The antibody Fv studied here covered a loop, neighboring strands and the C-terminal tail of a ribosomal L25p family protein from Actinomycetaceae.

Target: MADVIRLEATVRTDFGKGFARRSRMAGKVPAVVYGPNLAPVHVELPGHEVFMIVKNNRQATLSIAFDGKEQLAVIKDVQRHPVRRDILHVDLVAVEG

Starting design: VH: EVQLVESGGGLVKPGGSLRLSCAASGFTLSSFAMNWVRQAPGKGLEWVGRINPKGLIPPTDYAAPVKGRFTISRDDSKNTLYLQMNSLKSEDTAVYYCTTVKGDLLTDKYSDYWGQGTLVTVSS VL: QSVLTQPPSVSGAPGQRVTISCTGSSSNIGRGFSVYWYQQLPGTAPKLIIYGKNNRPSGVPDRFSASKSGPSASLAITGLQAEDEADYYCQSAEIGDSLVLVFGTGTKVTVL

In silico complex, binder last:
């Protein structure tokens, strides 16, 4: 339960409603990693792994791997479609081990 | 060169209002979280609130003692941060700083910037 | 509403090591949120001296270092110098209804 769950991520360079939808259709979930004093980094996460984390252990500490770096983060918010309930976006806040 | 300059402080009676400004140069305010931090005379630092980078929700966060009375906003065309203070109380007397820590997760480089502060005195 | 607890003062002779404790909780430092350390010289705005685990911004001497364990953090100043006489604040964050910053109560360092 206090274990760190590692997620492979890709830094996003394309934004907008259509791109985010296509990313989700490809099995990815858009996310942002930020801190109270940090510029946000926008990433795509593997959708199934995110679904399982949110379902089973939303309080887990995550290790977000992108561009040869790993950044620990915790889930702050999960944005869902109001009718379908699928995950549209995840807000992550950076932490340290 | 990054510079933050606060203005708008002064003497105000309890229950009054005051608007502080923080003019920024050398970077784009909307790309970073911007904080207001205050320090009562002879006391420690106290966080007042934050406006998040453009696109984050919620756009602002506040400390409990000021929530509902203070509003942080930003004018991107003027690269200026504002703190609207309403229903002022004597315990709001402090030097108010606008500040940011520009941290970059990709480069792991951090720099902080503070203005010199502007004094707000709430007194009868 | 949370606050990080620091000793009100510490003192040391030139060349000595002093440490400043910063005690938080499982919801801020203990959750893994970063601890920032600020130095405030008399009559000036604060200045960041430590971020991350133990990183220093450019221009901060390596005699400043920090560590954390569980809900607590510590700043160490080795080779204490007269210019180090200042107030020191730790700062972390926590998530409740919103993401808030939490400052320490502050520690005055006196060089004897």
């Amino acid at each position: 339960m206090a274990d760190v769950i590692r997620l492979e991520a890709t830094v996003r360079t394309d934004f907008g409603k259509g791109f985010a939808r296509r990313s989700r259709m490809a099995g990815k979930v858009p996310a942002v990693v930020y801190g109270p004093n940090l510029a946000p980094v926008h990433v795509e996460l593997p959708g199934h792994e995110v679904f399982m984390i949110v379902k089973n252990n939303r309080q887990a500490t995550l290790s977000i791997a992108f561009d040869g770096k790993e950044q620990l983060a915790v889930i702050k918010d999960v944005q869902r479609h109001p009718v379908r309930r699928d995950i549209l976006h995840v807000d992550l806040v950076a932490v340290e081990g | 060169e990054v510079q933050l300059v606060e203005s708008g402080g002064g003497l105000v009676k309890p229950g009054g209002s005051l608007r502080l400004s923080c003019a920024a140069s050398g970077f784009t305010l909307s790309s970073f979280a911007m904080n207001w931090v205050r320090q009562a005379p002879g006391k420690g630092l106290e966080w007042v609130g934050r406006i998040n980078p453009k696109g984050l929700i919620p756009p602002t966060d506040y400390a409990a003692p000021v929530k509902g009375r203070f509003t942080i906003s930003r004018d991107d065309s003027k690269n200026t941060l504002y703190l609207q203070m309403n229903s002022l109380k004597s315990e709001d007397t402090a030097v108010y700083y606008c500040t940011t820590v520009k941290g970059d997760l990709l480069t792991d480089k951090y720099s902080d910037y503070w203005g010199q502060g502007t004094l707000v005195t709430v007194s009868s | 509403q949370s606050v990080l607890t620091q000793p009100p003062s510490v003192s040391g002779a030139p060349g000595q090591r002093v440490t400043i404790s910063c005690t938080g909780s499982s919801s801020n430092i203990g959750r893994g949120f970063s601890v920032y350390w600020y130095q405030q010289l008399p009559g000036t705005a604060p200045k960041l001296i430590i971020y991350g685990k133990n990183n220093r911004p450019s221009g901060v001497p390596d005699r400043f270092s920090a560590s954390k364990s569980g809900p607590s953090a510590s700043l160490a100043i080795t080779g204490l110098q007269a210019e180090d006489e200042a107030d020191y604040y730790c700062q972390s964050a926590e998530i409740g209804d919103s993401l808030v910053l939490v400052f320490g109560t502050g520690t005055k360092v006196t060089v004897l």

Initially, the third hypervariable loops (CDR-H3 and CDR-L3) met the target loop around P36 to A39, while CDR-L1 reached target V93 to E96. Numbering is sequential along each chain, and each step began from the reference, the best design so far. All structures and outcomes came from computational prediction, not from an assay.

## Step 1: CDR-L1

Light-chain S34N appeared detrimental to predicted binding. The serine had rested against target E96 and hydrogen-bonded to it. The variant could not be placed reliably, so what asparagine did there remained unknown.

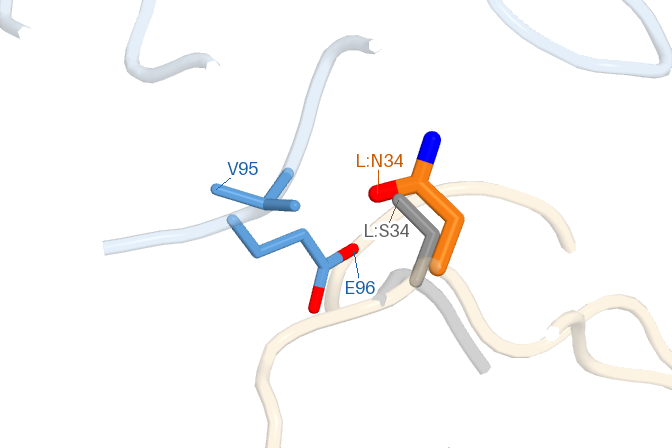
Light-chain S34N is shown with the old side chain gray, the new one orange, and target V95 and E96 blue. In every panel, a dashed line is a polar contact in that particular model; the discussion ignores those that don't recur across predictions.

## Step 2: Changes of charge

With heavy-chain D108G and light-chain G32K and L99R, the binder was predicted to grip far more loosely than the reference. Light-chain G32 had bonded backbone to backbone with target E96, and light-chain L99 had covered target Y34, P36 and V93. The aspartate had no stable contact. Arginine may have suited that nonpolar patch poorly, but no dependable structure emerged, and no replacement was isolated.

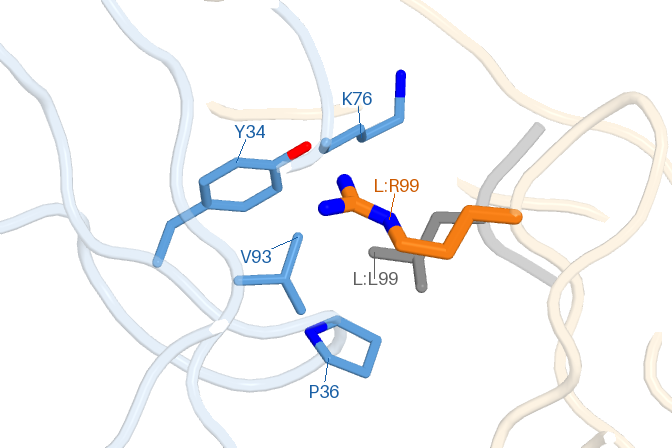
Light-chain L99R is overlaid on the earlier pose beside target Y34, P36, K76 and V93.

## Step 3: A leucine isomer

The binder bearing heavy-chain L106I was expected to stick about as well as the reference, which was retained. Leucine had pressed against target F66 and made a backbone hydrogen bond to K69. Isoleucine only grazed both, suggesting that neither contact was decisive here.

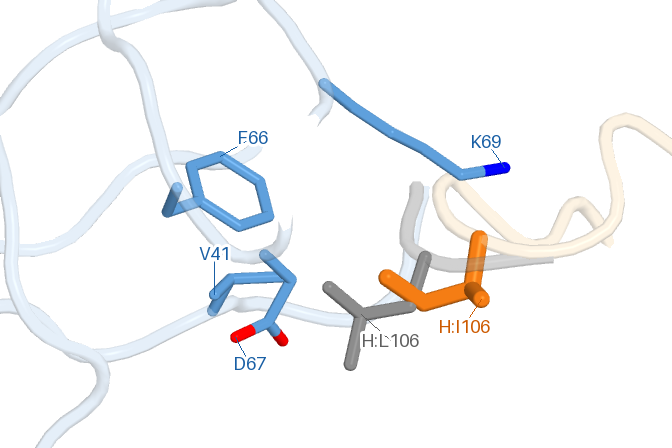
Heavy-chain L106I appears with target V41, F66, D67 and K69.

## Step 4: Polar replacements

Adding heavy-chain P53T and K102S with light-chain S98D raised predicted affinity, and all three entered the reference. Threonine kept proline's contact with target P40, the new serine merely brushed N37 to A39, and the aspartate found no steady partner.

Elsewhere, heavy-chain D108 gained a salt bridge to target K69, and light-chain Q91 and the heavy-chain V101 backbone gained hydrogen bonds to target N37. These may have outweighed the packing lost at target V33, N37 and L38, though no single replacement could be credited.

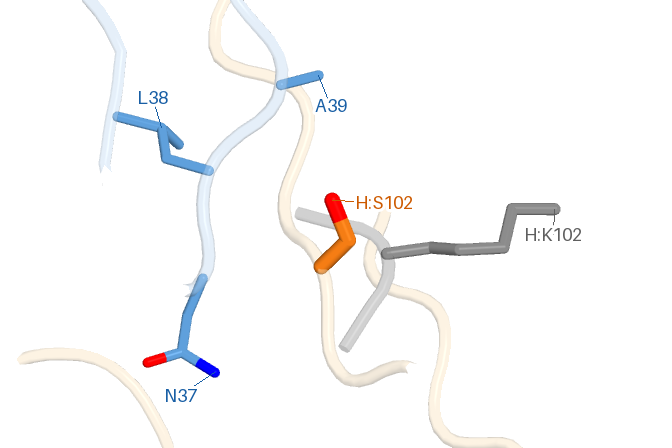
Heavy-chain K102S is drawn with target N37, L38 and A39.

## Step 5: CDR-L1 revisited

As for light-chain S34N on this background, modelled binding was about level with the reference, and serine stayed. Asparagine touched target E96, but the hydrogen bonds to it from this position and the light-chain K53 backbone disappeared. Light-chain D97 gained a backbone bond to target K76, perhaps compensating. Compared with step 1, this showed that a replacement's effect can depend on its background.

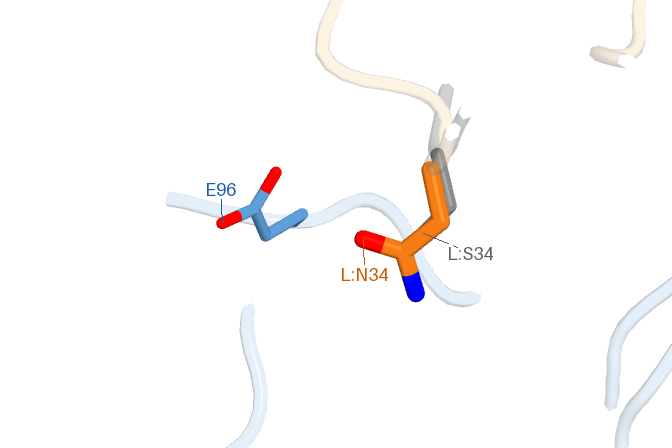
Light-chain S34N is shown beside target E96.

## Step 6: Aliphatic side chains

Relative to the reference, heavy-chain G103L with light-chain L101I made a better predicted binder, and both were kept. Leucine preserved glycine's backbone hydrogen bonds to target N37 and A39 and added packing against L38, while heavy-chain D104 settled against A39. The isoleucine maintained contact with target P36. Extra nonpolar burial was a plausible explanation, although the replacements were not separated.

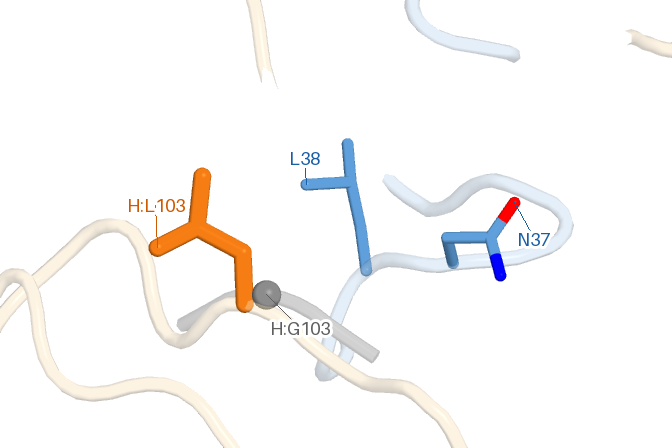
Heavy-chain G103L appears with target N37 and L38.

## Step 7: Larger side chains

Heavy-chain V101Q with light-chain F33W appeared harmful to computed binding and was dropped. Glutamine touched target N37 without valine's backbone hydrogen bond, and tryptophan covered target V93 and V95 as phenylalanine had. Heavy-chain D104 left target A39, and light-chain K53 lost its bond to E96, so the added bulk may have displaced neighbors.

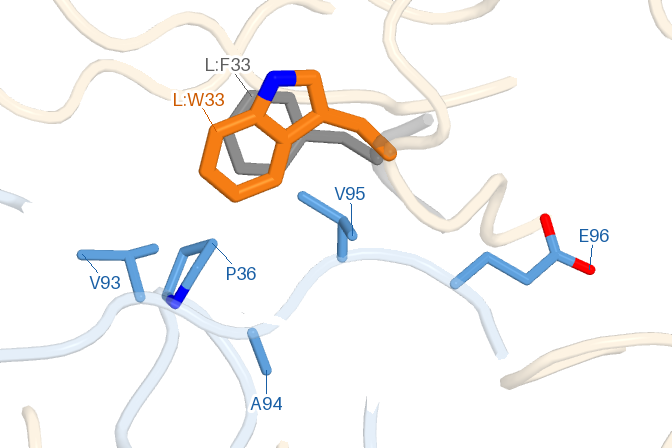
Light-chain F33W is drawn with target P36 and V93 to E96.

## Step 8: CDR-H2 and CDR-L3

Once heavy-chain I57V and light-chain L99R and I101A were made, the predicted grip became far looser. The heavy-chain position lost its faint touch on target D91. Arginine and alanine gave up their predecessors' packing across target Y34, G35, P36 and V93, and light-chain I95 also disengaged. As in step 2, disruption of this nonpolar patch was a likely but unisolated cause.

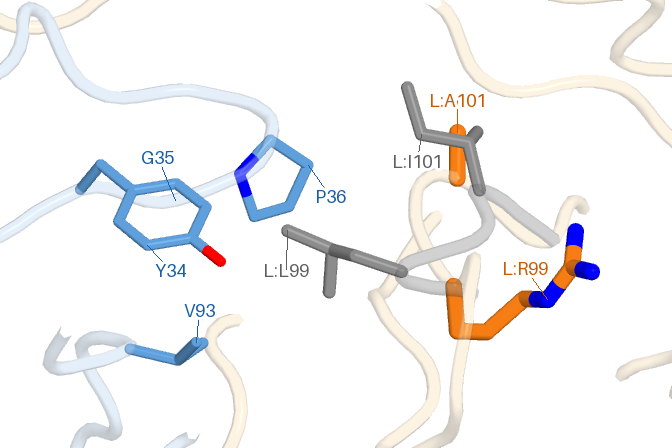
Light-chain L99R and I101A appear with target Y34, G35, P36 and V93.

## Step 9: An acidic position

With heavy-chain D108G alone, the binder was predicted to stick about as well as the reference, which stood. The salt bridge to target K69 vanished, as did the heavy-chain L105 backbone bond to it. Ion pairs often barely repay the cost of shedding water, and this result shifted suspicion in step 2 toward the light-chain replacements.

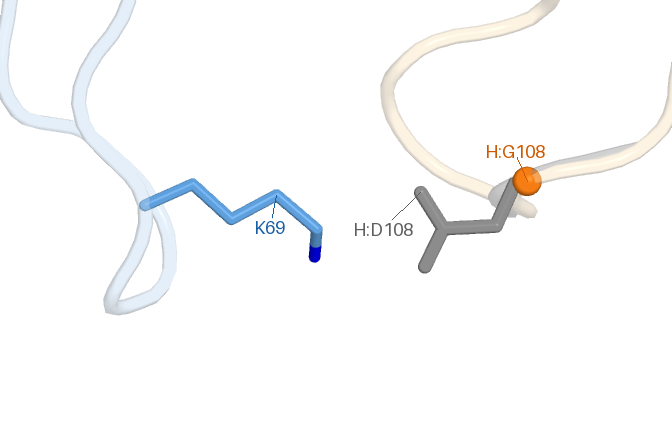
Heavy-chain D108G is shown with target K69.

## Step 10: One smaller, one larger

When the binder carried heavy-chain T53A and L105Y, its computed affinity fell sharply. Alanine still met target P40. Tyrosine kept leucine's contacts with target L38, V41, F66 and K69, losing Q71. Its ring may have fitted poorly, but the contacts did not explain so large a fall.

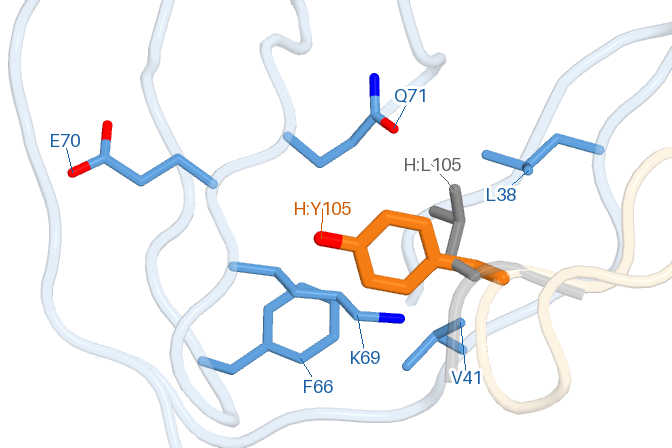
Heavy-chain L105Y is drawn among target L38, V41, F66, K69 and Q71.

## Step 11: Branching and backbone

For heavy-chain L106I with light-chain Y36G and A93P, predicted binding was far looser. Isoleucine kept target F66 and gained a backbone bond to K69, but lost V11 and V41. Glycine removed tyrosine's packing on target N37, while proline still met P36. Since the heavy-chain replacement had been neutral on an earlier background, glycine and proline, which alter backbone flexibility, were the likelier causes.

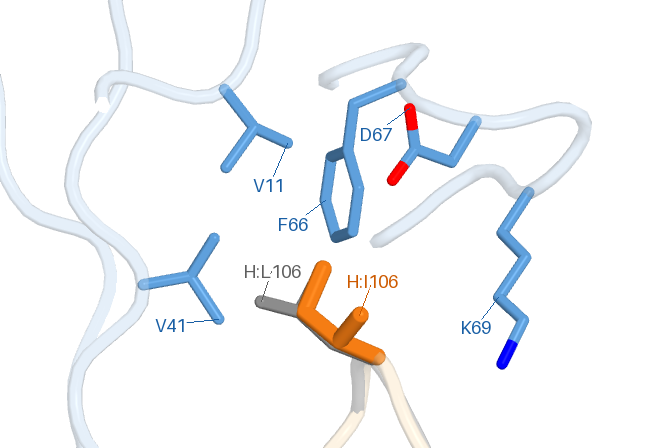
Heavy-chain L106I appears with target V11, V41, F66 and K69.

## Step 12: Branched residues and histidine

Heavy-chain T53I and L106V with light-chain Y36H made a poorer predicted binder than the reference. Isoleucine retained target P40, and histidine both touched and hydrogen-bonded to N37. Valine kept target V41 and gained a backbone bond to K69 but no longer reached V11 or F66. The new bonds may not have repaid that lost packing.

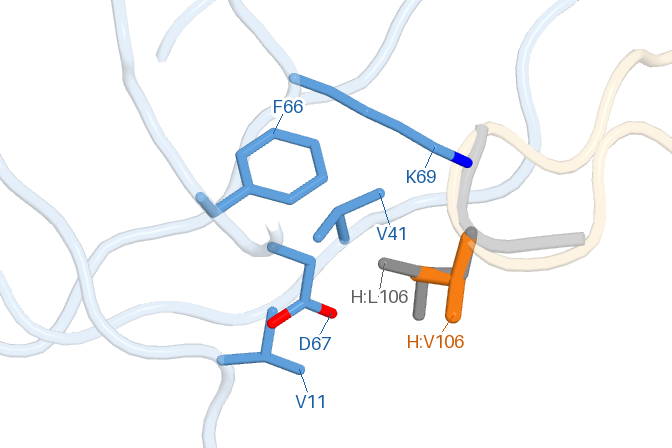
Heavy-chain L106V is shown with target V11, V41, F66 and K69.

## Step 13: A ring in CDR-H3

Heavy-chain L103F appeared inconsequential for predicted binding, so leucine remained. Phenylalanine made the same backbone bonds to target N37 and A39 and also lay against L38, apparently fitting without adding anything.

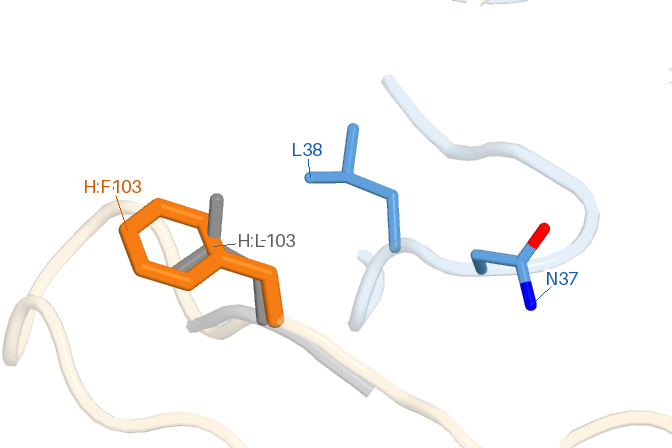
Heavy-chain L103F is drawn beside target N37 and L38.

## Step 14: A polar position in CDR-L3

Once light-chain Q91T was made, the binder was expected to grip more loosely than the reference. Glutamine had hydrogen-bonded to target N37, which threonine was probably too short to reach. Light-chain I95 and L99 also lost packing on target V93 and G35, respectively.

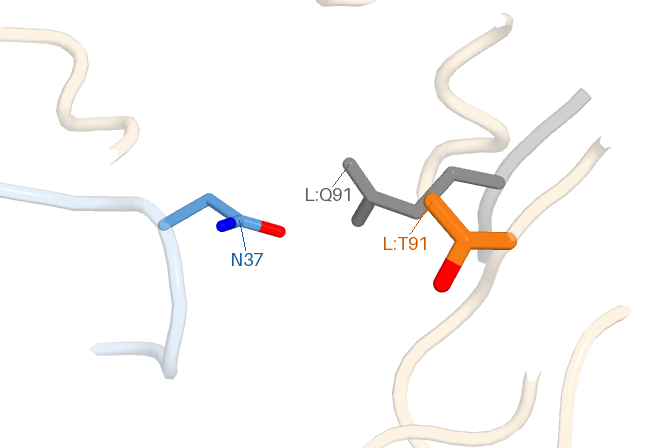
Light-chain Q91T appears with target N37.

## Step 15: Beside the target's tail

The binder bearing light-chain F33L was predicted to stick better and became the reference. Phenylalanine had lain against target V93 and V95, whereas leucine only skimmed V93 to V95. The contacts did not explain the gain.

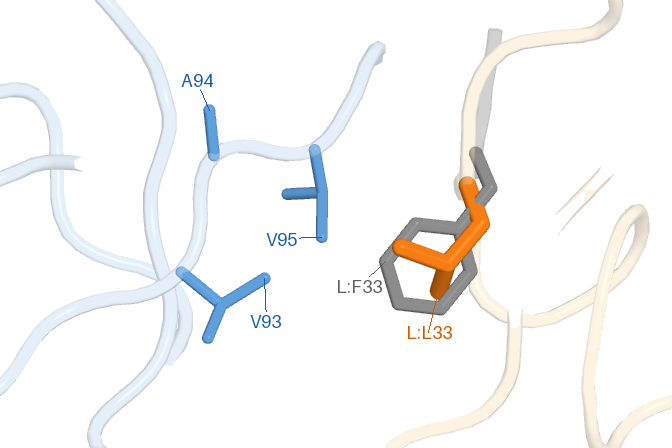
Light-chain F33L is shown with target V93, A94 and V95.

## Step 16: A proline in CDR-H2

With heavy-chain P58K, computed affinity rose, and the replacement was carried forward. Proline had made no lasting contact, and lysine sat near target K76, normally an unfavorable pairing. However, heavy-chain I57 gained packing on target D77 and V78 and a backbone bond to D91. Removing proline may have freed the loop to settle onto these strands.

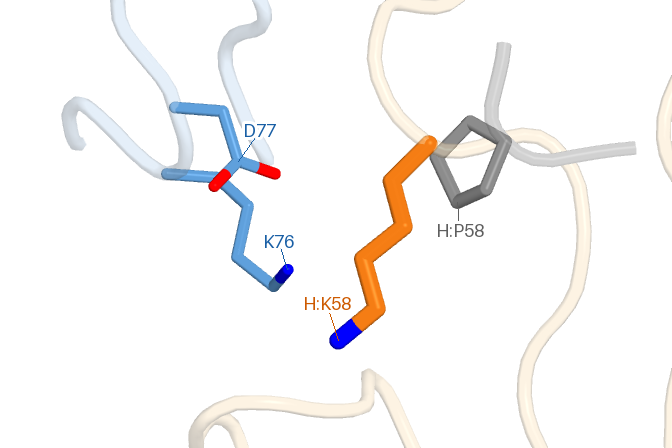
Heavy-chain P58K is drawn with target K76 and D77.

## Step 17: Two tyrosines

As for heavy-chain L103Y with light-chain I95Y, modelled binding was looser, and neither was kept. The heavy-chain tyrosine retained the backbone bonds but lost target L38. The light-chain tyrosine kept target K76 and exchanged V93 for V74. Either change in packing could have contributed.

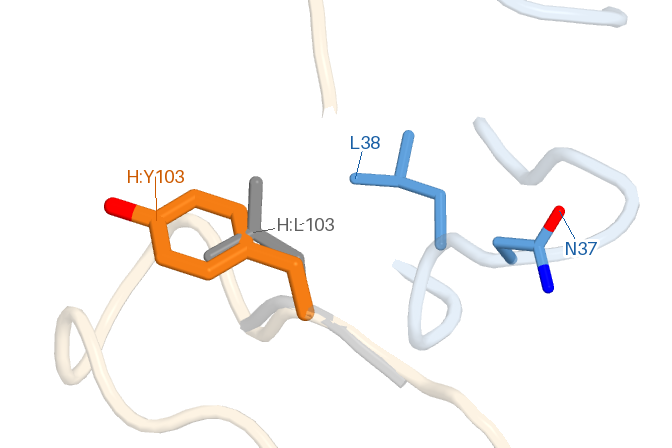
Heavy-chain L103Y appears beside target N37 and L38.

## Step 18: A charge in CDR-H3

Heavy-chain L103K made a roughly equivalent predicted binder, leaving the reference unchanged. The backbone bonds to target N37 and A39 survived, although packing on L38 and neighboring contacts with A39 were lost. The L38 contact thus seemed dispensable, which pointed toward light-chain I95Y in step 17 and weakened the burial explanation for step 6.

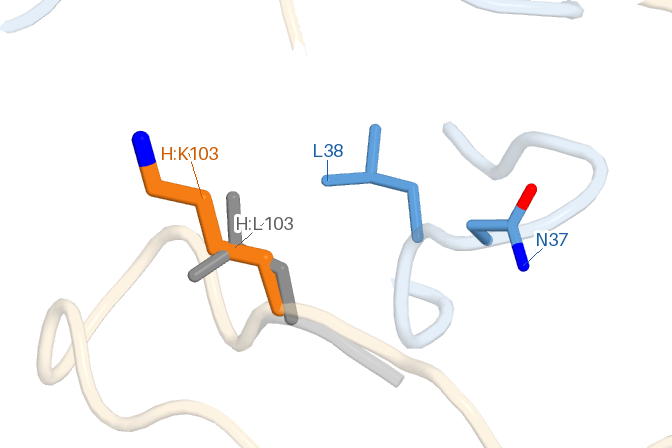
Heavy-chain L103K is shown with target N37 and L38.

## What the predictions favored

The best design came from step 16 and was predicted to bind far better than the start. It carried heavy-chain P53T, P58K, K102S and G103L with light-chain F33L, S98D and L101I.

Final design: VH: EVQLVESGGGLVKPGGSLRLSCAASGFTLSSFAMNWVRQAPGKGLEWVGRINTKGLIKPTDYAAPVKGRFTISRDDSKNTLYLQMNSLKSEDTAVYYCTTVSLDLLTDKYSDYWGQGTLVTVSS VL: QSVLTQPPSVSGAPGQRVTISCTGSSSNIGRGLSVYWYQQLPGTAPKLIIYGKNNRPSGVPDRFSASKSGPSASLAITGLQAEDEADYYCQSAEIGDDLVIVFGTGTKVTVL

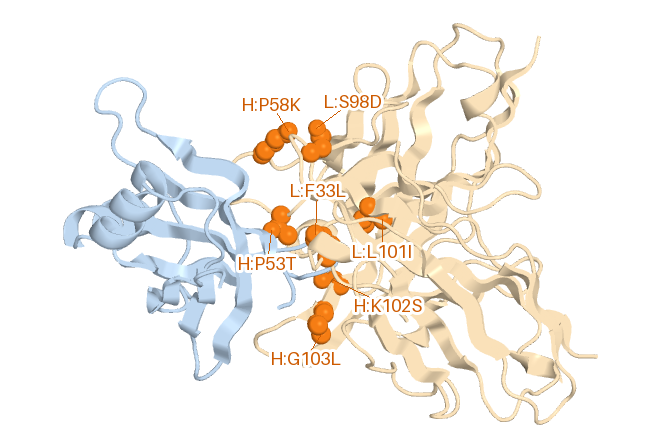
The final complex shows the target in pale blue, the binder in pale orange, and side chains differing from the start as orange spheres.

At the target's central loop, the predictions favored hydrogen bonding: glutamine at light-chain 91 to reach N37, and the backbone of heavy-chain 103 paired with N37 and A39, whether it bore leucine, phenylalanine or lysine. At the tail, light-chain G32, S34 and K68 held target E96.

Around these bonds, the favored side chains were mostly aliphatic. Heavy-chain L105 and L106 covered the target patch around V41 and F66, and light-chain I95, L99 and I101 covered that around P36 and V93. Leucine was preferred to phenylalanine at light-chain 33. Heavy-chain L56 and I57 lay on the target's strands, with lysine preferred to proline at heavy-chain 58.

The predictions disfavored shortening light-chain Q91 to threonine. On evidence from combined replacements only, they also argued against arginine at light-chain 99, stripping the side chains at light-chain 36 or 101, and placing larger aromatic residues at heavy-chain 105 or light-chain 33 and 95.